# Reading a minibinder interface on a MoaD/ThiS family protein

Our starting design is a helical minibinder of 88 residues, set against a MoaD/ThiS family protein from Rhodospirillales. All structures and outcomes here are computed, not measured.

Target sequence: MPATSRIRWYPPLDSVKGRETELVLEAPILMGELLKRFCREDAALQRFIPAGMENGDVAGFMVLQGETLLRPTDTVEPGANLDILSAIDGG

Starting binder: SLRELLRLFMKMRRGEGPEEEALRLLREEYEEVKDSLSEYSREVVEEAIDGLRKYVEGEEPLDEDTVRRYFVAVAILFMAKGEFYAAQ

Predicted starting complex, target first:
């Protein structure tokens, strides 16, 4: 069943996506695949990928589904609320 | 743990406590890794600590921008401890 997820985007990602967006998912999707879709749809997100992890690698993002920190191989369920953060800084 | 700290911040976003425990855990986790952080990252986390302290002490209300700074600070700490990229 398709369901609408609400996504909170945290600084600095909110400068690209805004503070909150909606996502309609028709079926479960791997977290890594979902982030790759976002980066393809909004190329500006790619600048938040750590050096050496470019070309669709999404390791620079932290994704929470409810209170669970997801790995790229974990599944995002339709209707789940997400919090998406980047830990990329000038180090 | 950082997972406990994250849960406490989620509770605080819902208007629940305990905010004093959140401050204690944030300081504890920060002290554990602060020598490995850049100056910029230390400033970000320290600003979040100061903001949480002001909220705990009743000097300022908790607003959305402050909560968002807490989550950014937690993300920095996850990265520093290697927990952010464990799935790699």
């Amino acid at each position: 069943m398709p369901a609408t997820s609400r996504i909170r985007w945290y600084p600095p990602l909110d400068s690209v996506k805004g503070r909150e967006t909606e996502l309609v998912l028709e079926a479960p999707i791997l977290m890594g695949e979902l982030l790759k879709r976002f980066c393809r749809e909004d190329a500006a997100l790619q600048r938040f990928i750590p050096a050496g992890m470019e070309n669709g690698d999404v390791a620079g993002f932290m994704v929470l589904q409810g209170e669970t920190l997801l790995r790229p191989t974990d599944t995002v369920e339709p209707g789940a609320n997400l919090d998406i953060l980047s830990a990329i800084d000038g180090g | 743990s950082l997972r406990e700290l994250l849960r406490l911040f989620m509770k605080m976003r819902r208007g629940e406590g305990p905010e004093e425990e959140a401050l204690r855990l944030l300081r504890e986790e920060y002290e554990e890794v602060k020598d490995s952080l850049s100056e910029y990252s230390r400033e970000v986390v320290e600003e979040a600590i100061d903001g949480l302290r002001k909220y705990v002490e009743g000097e300022e209300p908790l607003d959305e921008d402050t909560v968002r700074r807490y989550f950014v600070a937690v993300a920095i700490l996850f990265m520093a401890k290697g927990e952010f990229y464990a799935a790699q």

The binder's helix 4 lies across the target's strands, with Phe71 and Ala75 against target Leu85, and Phe78 against target Met62 and Leu69. Near one end of that helix, Arg68 reaches target Asp14. Helix 1 runs alongside, pairing Arg13 with target Asp83, while helices 3 and 5 meet the target's loops.

Each design mutates the binder in the template, meaning the best design so far, and is compared with it.

## Design 1

Problem: Met10 in helix 1 packs against target Glu67, while Tyr85 in helix 5 has no steady contact. What follows from Met10 to Asn with Tyr85 to His?

Solution: The design ranks lower, and no reliable binding pose emerges. Shorter, polar asparagine may lose methionine's packing, though either mutation could be responsible.

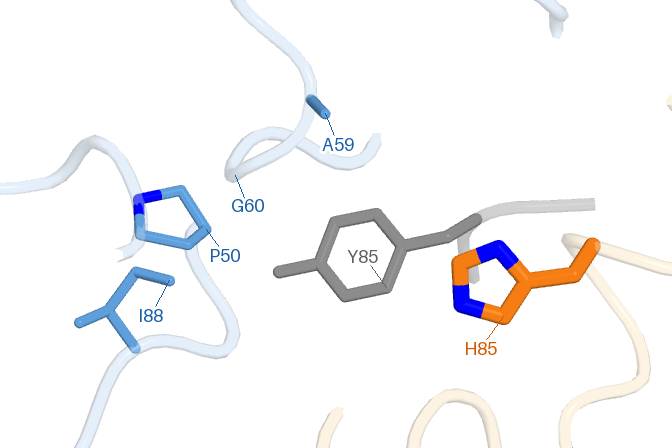
Tyr85 to His near target Pro50, Ala59, Gly60 and Ile88, with the old side chain gray, the new one orange and target residues blue. Here and below, any dashes link polar atoms that lie close in one sampled model; the text follows the consensus of the predictions, so the two can differ.

## Design 2

Problem: Arg68 forms a salt bridge with target Asp14 and hydrogen-bonds to the target's Trp9 backbone. Phe84 in helix 5 rests on target Gly60, Phe61, Met62 and Ala87. How do Arg68 to Lys and Phe84 to Glu fare?

Solution: This is a predicted loss, with the placement uncertain. Lysine keeps the charge but lacks arginine's branched hydrogen-bonding group, and glutamate probably suits the nonpolar patch poorly.

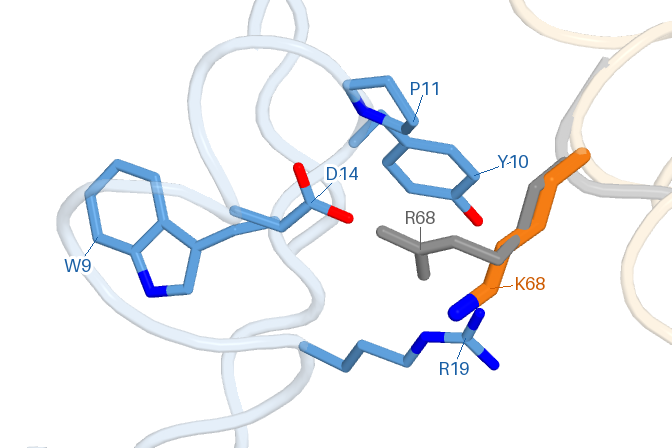
Arg68 to Lys beside target Trp9, Tyr10, Asp14 and Arg19.

## Design 3

Problem: Arg13 pairs with target Asp83 and hydrogen-bonds to target Tyr10. Phe71 packs on target Tyr10 and Leu85. What happens with Arg13 to Tyr and Phe71 to Tyr?

Solution: The modelled interface deteriorates and has no dependable pose. Tyr13 cannot form a salt bridge, and Tyr71 may push a hydroxyl into greasy surroundings.

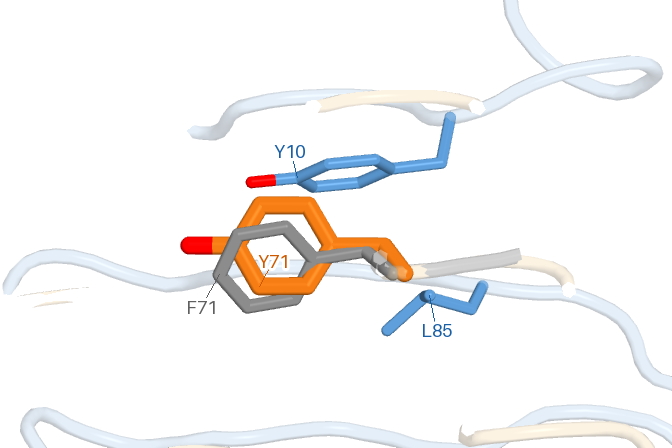
Phe71 to Tyr beside target Tyr10 and Leu85.

## Design 4

Problem: Leu6 in helix 1 touches target Leu64, and Glu64 in helix 4 pairs with target Arg19. What do Leu6 to Phe and Glu64 to Gln do?

Solution: The pair is predicted to be damaging, and the binder's position is unresolved. Glutamine gives up a charge pair and phenylalanine adds bulk, so either might contribute.

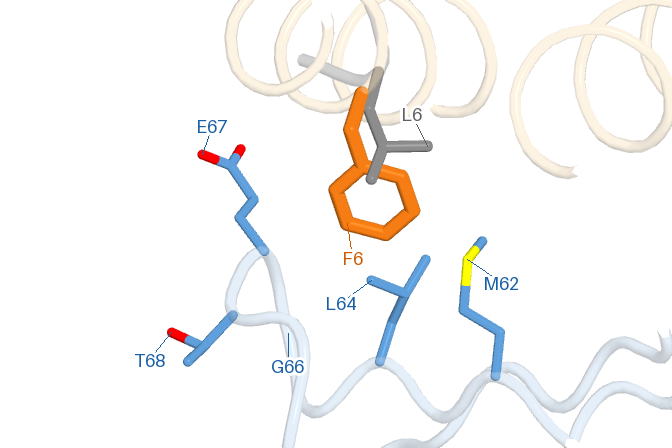
Leu6 to Phe near target Leu64, Gly66 and Glu67.

## Design 5

Problem: Arg13 still meets target Asp83, and Phe71 target Tyr10 and Leu85. What if Arg13 to Tyr accompanies Phe71 to Leu?

Solution: It ranks lower, without a trustworthy pose. Tyr13 is shared with design 3, which casts suspicion on the missing arginine without proving the case.

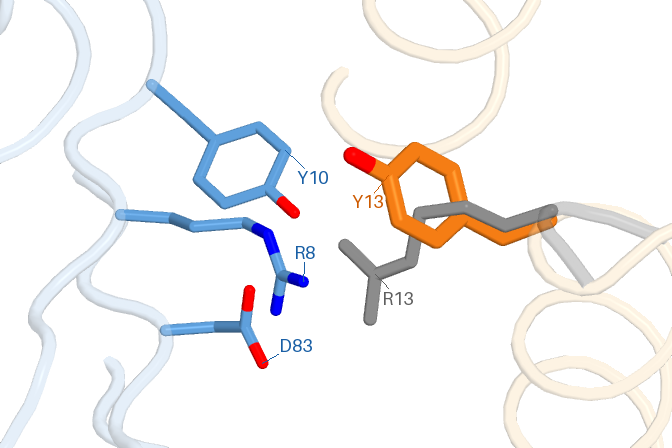
Arg13 to Tyr beside target Arg8, Tyr10 and Asp83.

## Design 6

Problem: Phe71 lies on target Tyr10 and Leu85, and Phe84 on the patch around target Phe61. What comes of Phe71 to Leu with Phe84 to Tyr?

Solution: The predicted gain is large, and this becomes the template. Leu71 keeps the old partners and adds target Leu64 and Asp83. Tyr84 hydrogen-bonds to the target's Phe61 backbone and packs on target Met62 and Leu69. Elsewhere, binder Ala75 reaches target Met62, while binder Arg14 loses its salt bridge to target Glu67.

Branched leucine may fit the strand surface better than a flat ring, and tyrosine adds a polar anchor. Neither earns sole credit, but Leu71 evidently can work, which points further toward Tyr13 as the trouble in design 5.

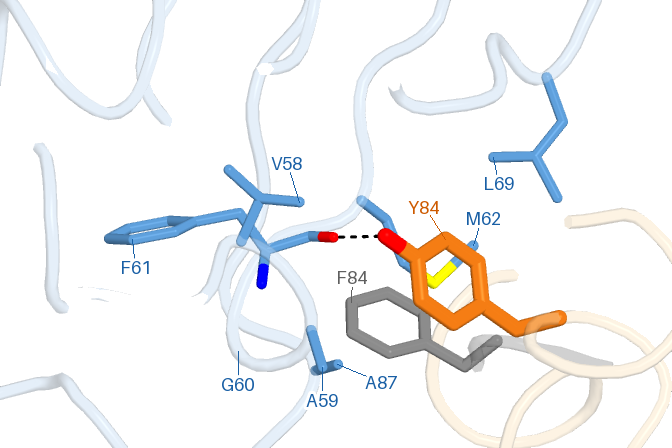
Phe84 to Tyr among target Gly60, Phe61, Met62 and Leu69.

## Design 7

Problem: Arg7 in helix 1 now leans on target Glu67, and Leu71 on target Tyr10, Leu64, Asp83 and Leu85. Where do Arg7 to Glu and Leu71 to Arg lead?

Solution: They bring a large predicted loss and no credible pose. Glu7 may repel target Glu67, while Arg71 would bury a charge among mostly nonpolar neighbors.

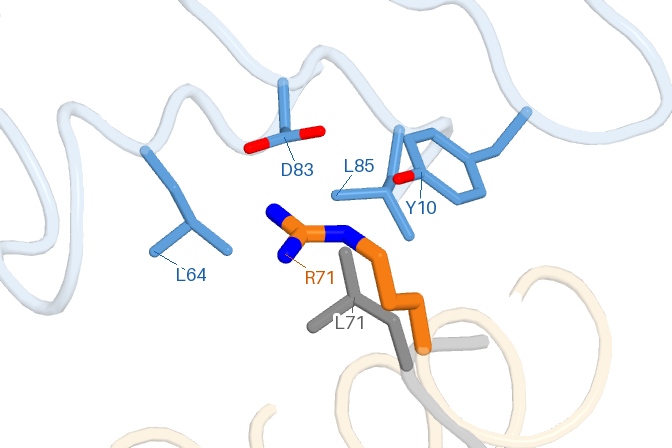
Leu71 to Arg among target Tyr10, Leu64, Asp83 and Leu85.

## Design 8

Problem: In helix 4, Ala75 touches target Met62 and Leu85, and Met79 touches target Ala87. What about Ala75 to Ser with Met79 to Phe?

Solution: The modelled interface improves, giving a new template that also retains Leu71 and Tyr84. Ser75 keeps alanine's partners, while Phe79 spreads over target Gly60, Phe61, Met62, Ser86 and Ala87. Binder Ser38 and Ser41 also gain hydrogen bonds to target Asp89. The ring's broader coverage is the likelier explanation, although the mutations are not tested separately.

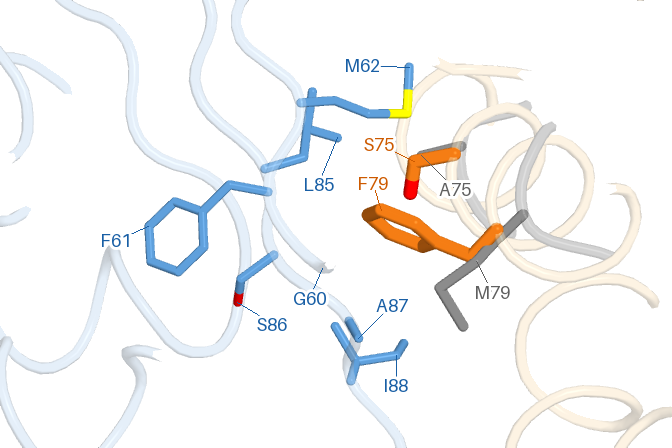
Met79 to Phe and Ala75 to Ser near target Phe61, Met62, Leu85 and Ala87.

## Design 9

Problem: Ser38, in a loop, hydrogen-bonds to target Asp89, and Leu71 sits against target Tyr10, Leu64 and Leu85. How do Ser38 to Val and Leu71 to Thr compare?

Solution: The design ranks far lower, with its docking in doubt. Valine has no hydroxyl to offer, and threonine is probably too short and polar to replace leucine.

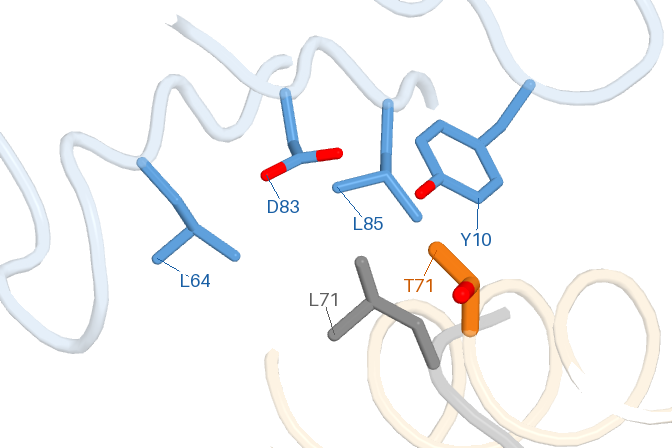
Leu71 to Thr among target Tyr10, Leu64, Asp83 and Leu85.

## Design 10

Problem: Arg13 and Arg68 pair with target Asp83 and Asp14, yet lie near the like charges of target Arg8 and Arg19, respectively. What results from Arg13 to Lys and Arg68 to Glu?

Solution: The modelled interface deteriorates sharply. Lys13 keeps its salt bridge but loses the hydrogen bond to target Tyr10. Glu68 pairs with target Arg8 and Arg19, but faces target Asp14 and drops the bond to the target's Trp9 backbone. The new charge pairs apparently cannot replace what the arginines supply.

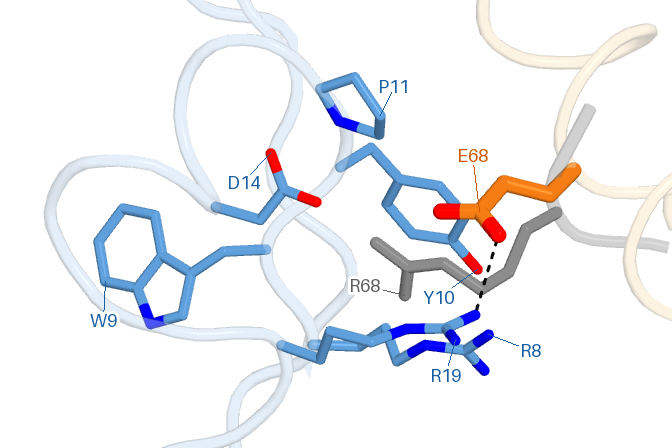
Arg68 to Glu among target Arg8, Trp9, Asp14 and Arg19.

## Design 11

Problem: Leu6 contacts target Leu64 and Glu67, and Tyr40 in helix 3 contacts target Ile88. What is the effect of Leu6 to Phe with Tyr40 to Asp?

Solution: A steep loss is predicted, and no pose is convincing. Phe6 may crowd its site, while Asp40 trades a packing ring for a negative charge near target Asp89.

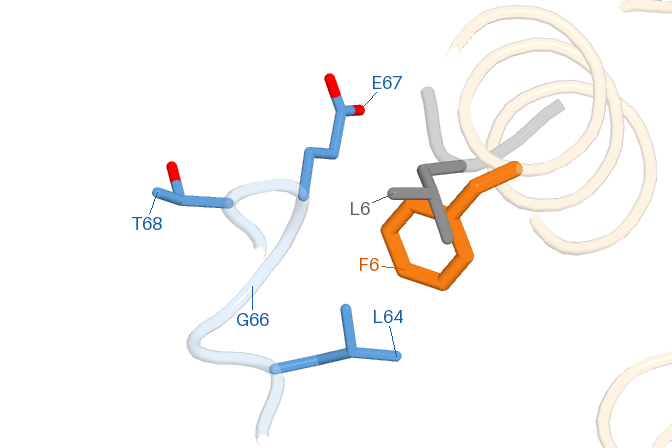
Leu6 to Phe beside target Leu64, Gly66 and Glu67.

## Design 12

Problem: Arg13 and Arg68 each reach a target aspartate and flank target Tyr10. How does the binder respond to Arg13 to His and Arg68 to Gln?

Solution: It ranks much lower and cannot be placed reliably. Both replacements can hydrogen-bond, but they are shorter and largely uncharged, so both salt bridges probably disappear.

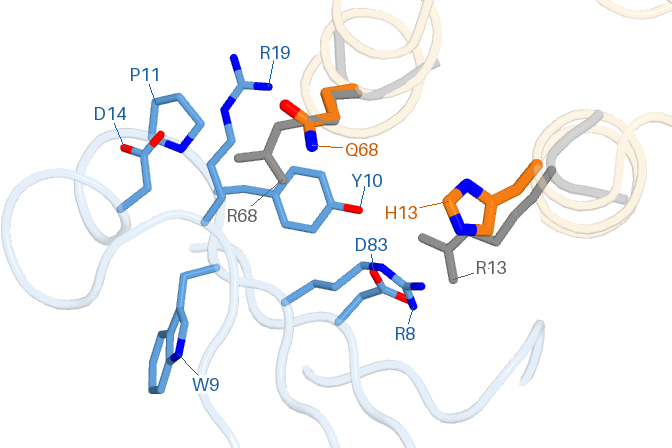
Arg68 to Gln and Arg13 to His near target Tyr10, Asp14 and Asp83.

## Design 13

Problem: Arg7 rests on target Glu67, and Leu71 spans target Tyr10, Leu64, Asp83 and Leu85. What do we expect from Arg7 to Gln with Leu71 to Met?

Solution: The combination is predicted to be very damaging. Gln7 only grazes target Glu67, though binder Arg14 regains its salt bridge there. Met71 keeps just target Tyr10 and Leu85, as phenylalanine once did, suggesting that shape matters here as well as hydrophobicity.

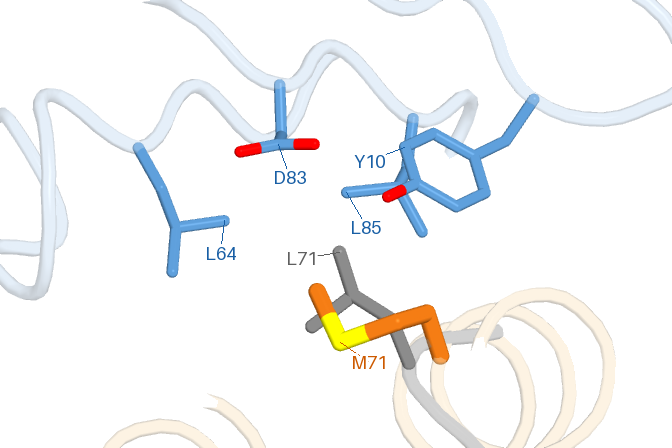
Leu71 to Met among target Tyr10, Leu64, Asp83 and Leu85.

## Design 14

Problem: Arg68 engages target Trp9 and Asp14, and one helical turn away Leu71 meets target Leu64 and Leu85. What follows from Arg68 to Met and Leu71 to Phe?

Solution: The predicted loss is large, with no well-defined pose. Methionine cannot reproduce arginine's polar bonds, and restoring Phe71 may surrender leucine's wider contacts.

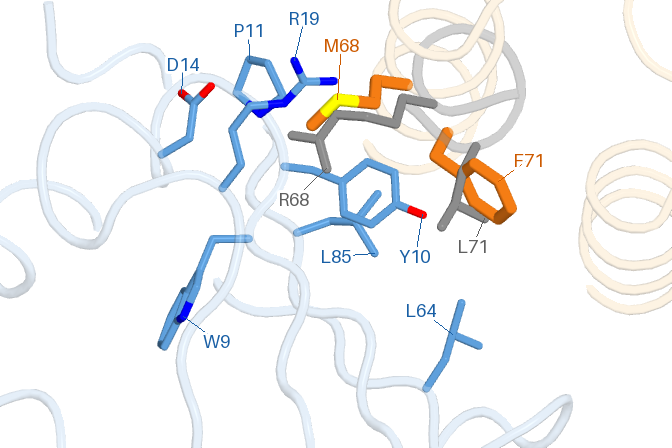
Arg68 to Met and Leu71 to Phe near target Tyr10, Asp14, Leu64 and Leu85.

## Design 15

Problem: Leu6 packs on target Leu64 and Glu67, while Arg68 bridges target Trp9 and Asp14. How do Leu6 to Ile and Arg68 to His perform?

Solution: The design falls far down the ranking, its pose uncertain. Histidine probably lacks the reach and steady charge needed at 68, which leaves isoleucine's own effect unknown.

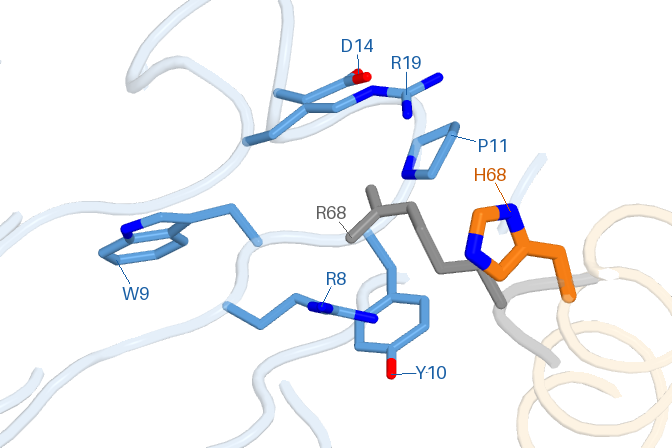
Arg68 to His beside target Trp9, Tyr10, Asp14 and Arg19.

## Design 16

Problem: Ser75 touches target Met62 and Leu85. Tyr84 now only brushes target Ala59 through Met62, and Leu69. What happens with Ser75 to Ala and Tyr84 to Asp?

Solution: The modelled interface deteriorates greatly. Ala75 keeps the same partners, Asp84 makes no lasting contact, and helix 1 loses some packing on target Gly66 and Glu67. Since alanine serves in earlier templates, aspartate is the likelier culprit, though such light contacts hardly explain so large a drop.

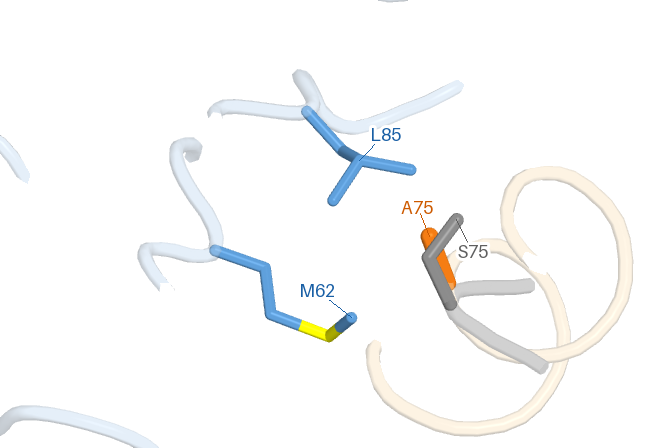
Ser75 to Ala beside target Met62 and Leu85.

## Design 17

Problem: Arg68 links to target Trp9 and Asp14, whereas Gln88, at the binder's tip, has no stable partner. What comes of Arg68 to Tyr with Gln88 to Tyr?

Solution: It ranks far lower and yields no secure pose. Losing arginine's bonds is the more plausible cause, in line with the other replacements at 68.

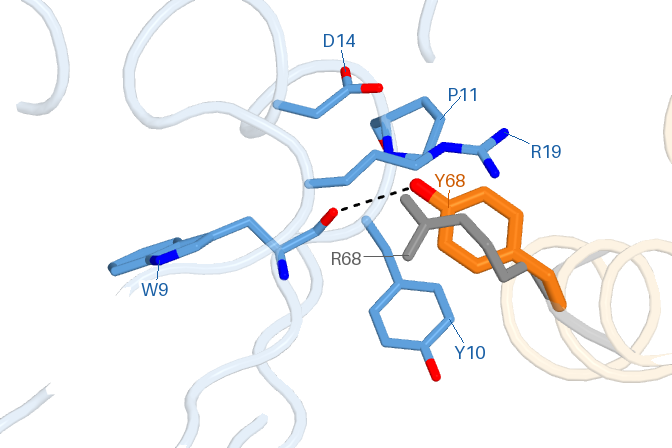
Arg68 to Tyr beside target Trp9, Tyr10, Asp14 and Arg19.

## Design 18

Problem: In helix 1, Leu6 touches target Leu64 and Glu67, and Phe9 touches target Asp83. What do Leu6 to Phe and Phe9 to Trp bring?

Solution: A heavy loss is predicted. Both rings pack on target Leu64, giving up target Glu67 and Asp83. Binder Leu71 also loses target Asp83, and binder Phe79 loses target Gly60. The added bulk may shift the binder on the strands.

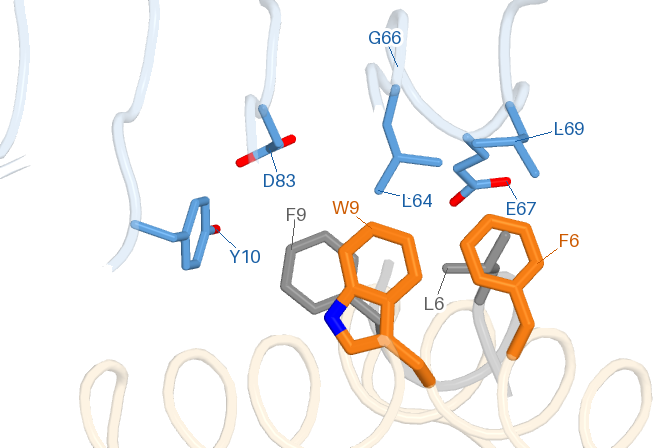
Leu6 to Phe and Phe9 to Trp near target Leu64, Glu67 and Asp83.

## What the target wants

Design 8 is the overall best, ranking far above the start with a confidently predicted interface. It carries Phe71 to Leu, Ala75 to Ser, Met79 to Phe and Phe84 to Tyr.

Final binder: SLRELLRLFMKMRRGEGPEEEALRLLREEYEEVKDSLSEYSREVVEEAIDGLRKYVEGEEPLDEDTVRRYLVAVSILFFAKGEYYAAQ

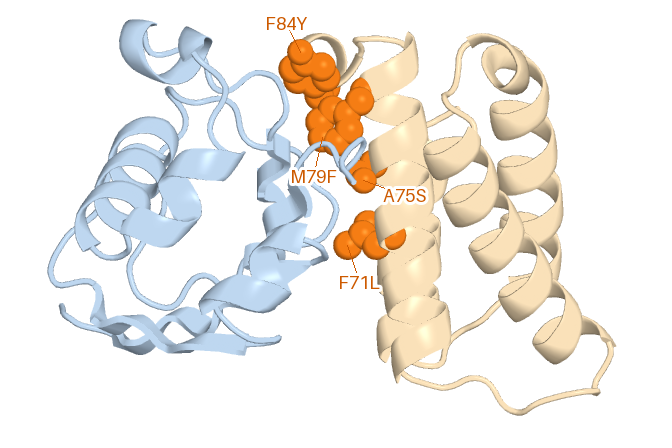
The whole final complex, target pale blue and binder pale orange, with side chains that differ from the start as orange spheres.

Because the mutations come in pairs, single-position preferences remain inferences. The predictions favor a largely nonpolar helix 4 on the target's strands: leucine at 71 against target Tyr10, Leu64 and Leu85, a small residue at 75, and phenylalanines at 78 and 79 around target Met62. At binder position 84 they favor tyrosine, despite its faint final contacts.

Around this core, they favor binder Arg68 for target Asp14 and the Trp9 backbone, and binder Arg13 for target Asp83 and Tyr10. The best design also keeps Leu6, Arg7 and Met10 against target Glu67, Tyr40 on target Ile88, and Ser38 and Ser41 bonded to target Asp89.

The predictions argue against replacing Arg13 or Arg68, even with lysine, against charged or polar residues at binder position 71, against acids at 7, 40 or 84, and against bulkier side chains at 6 and 9.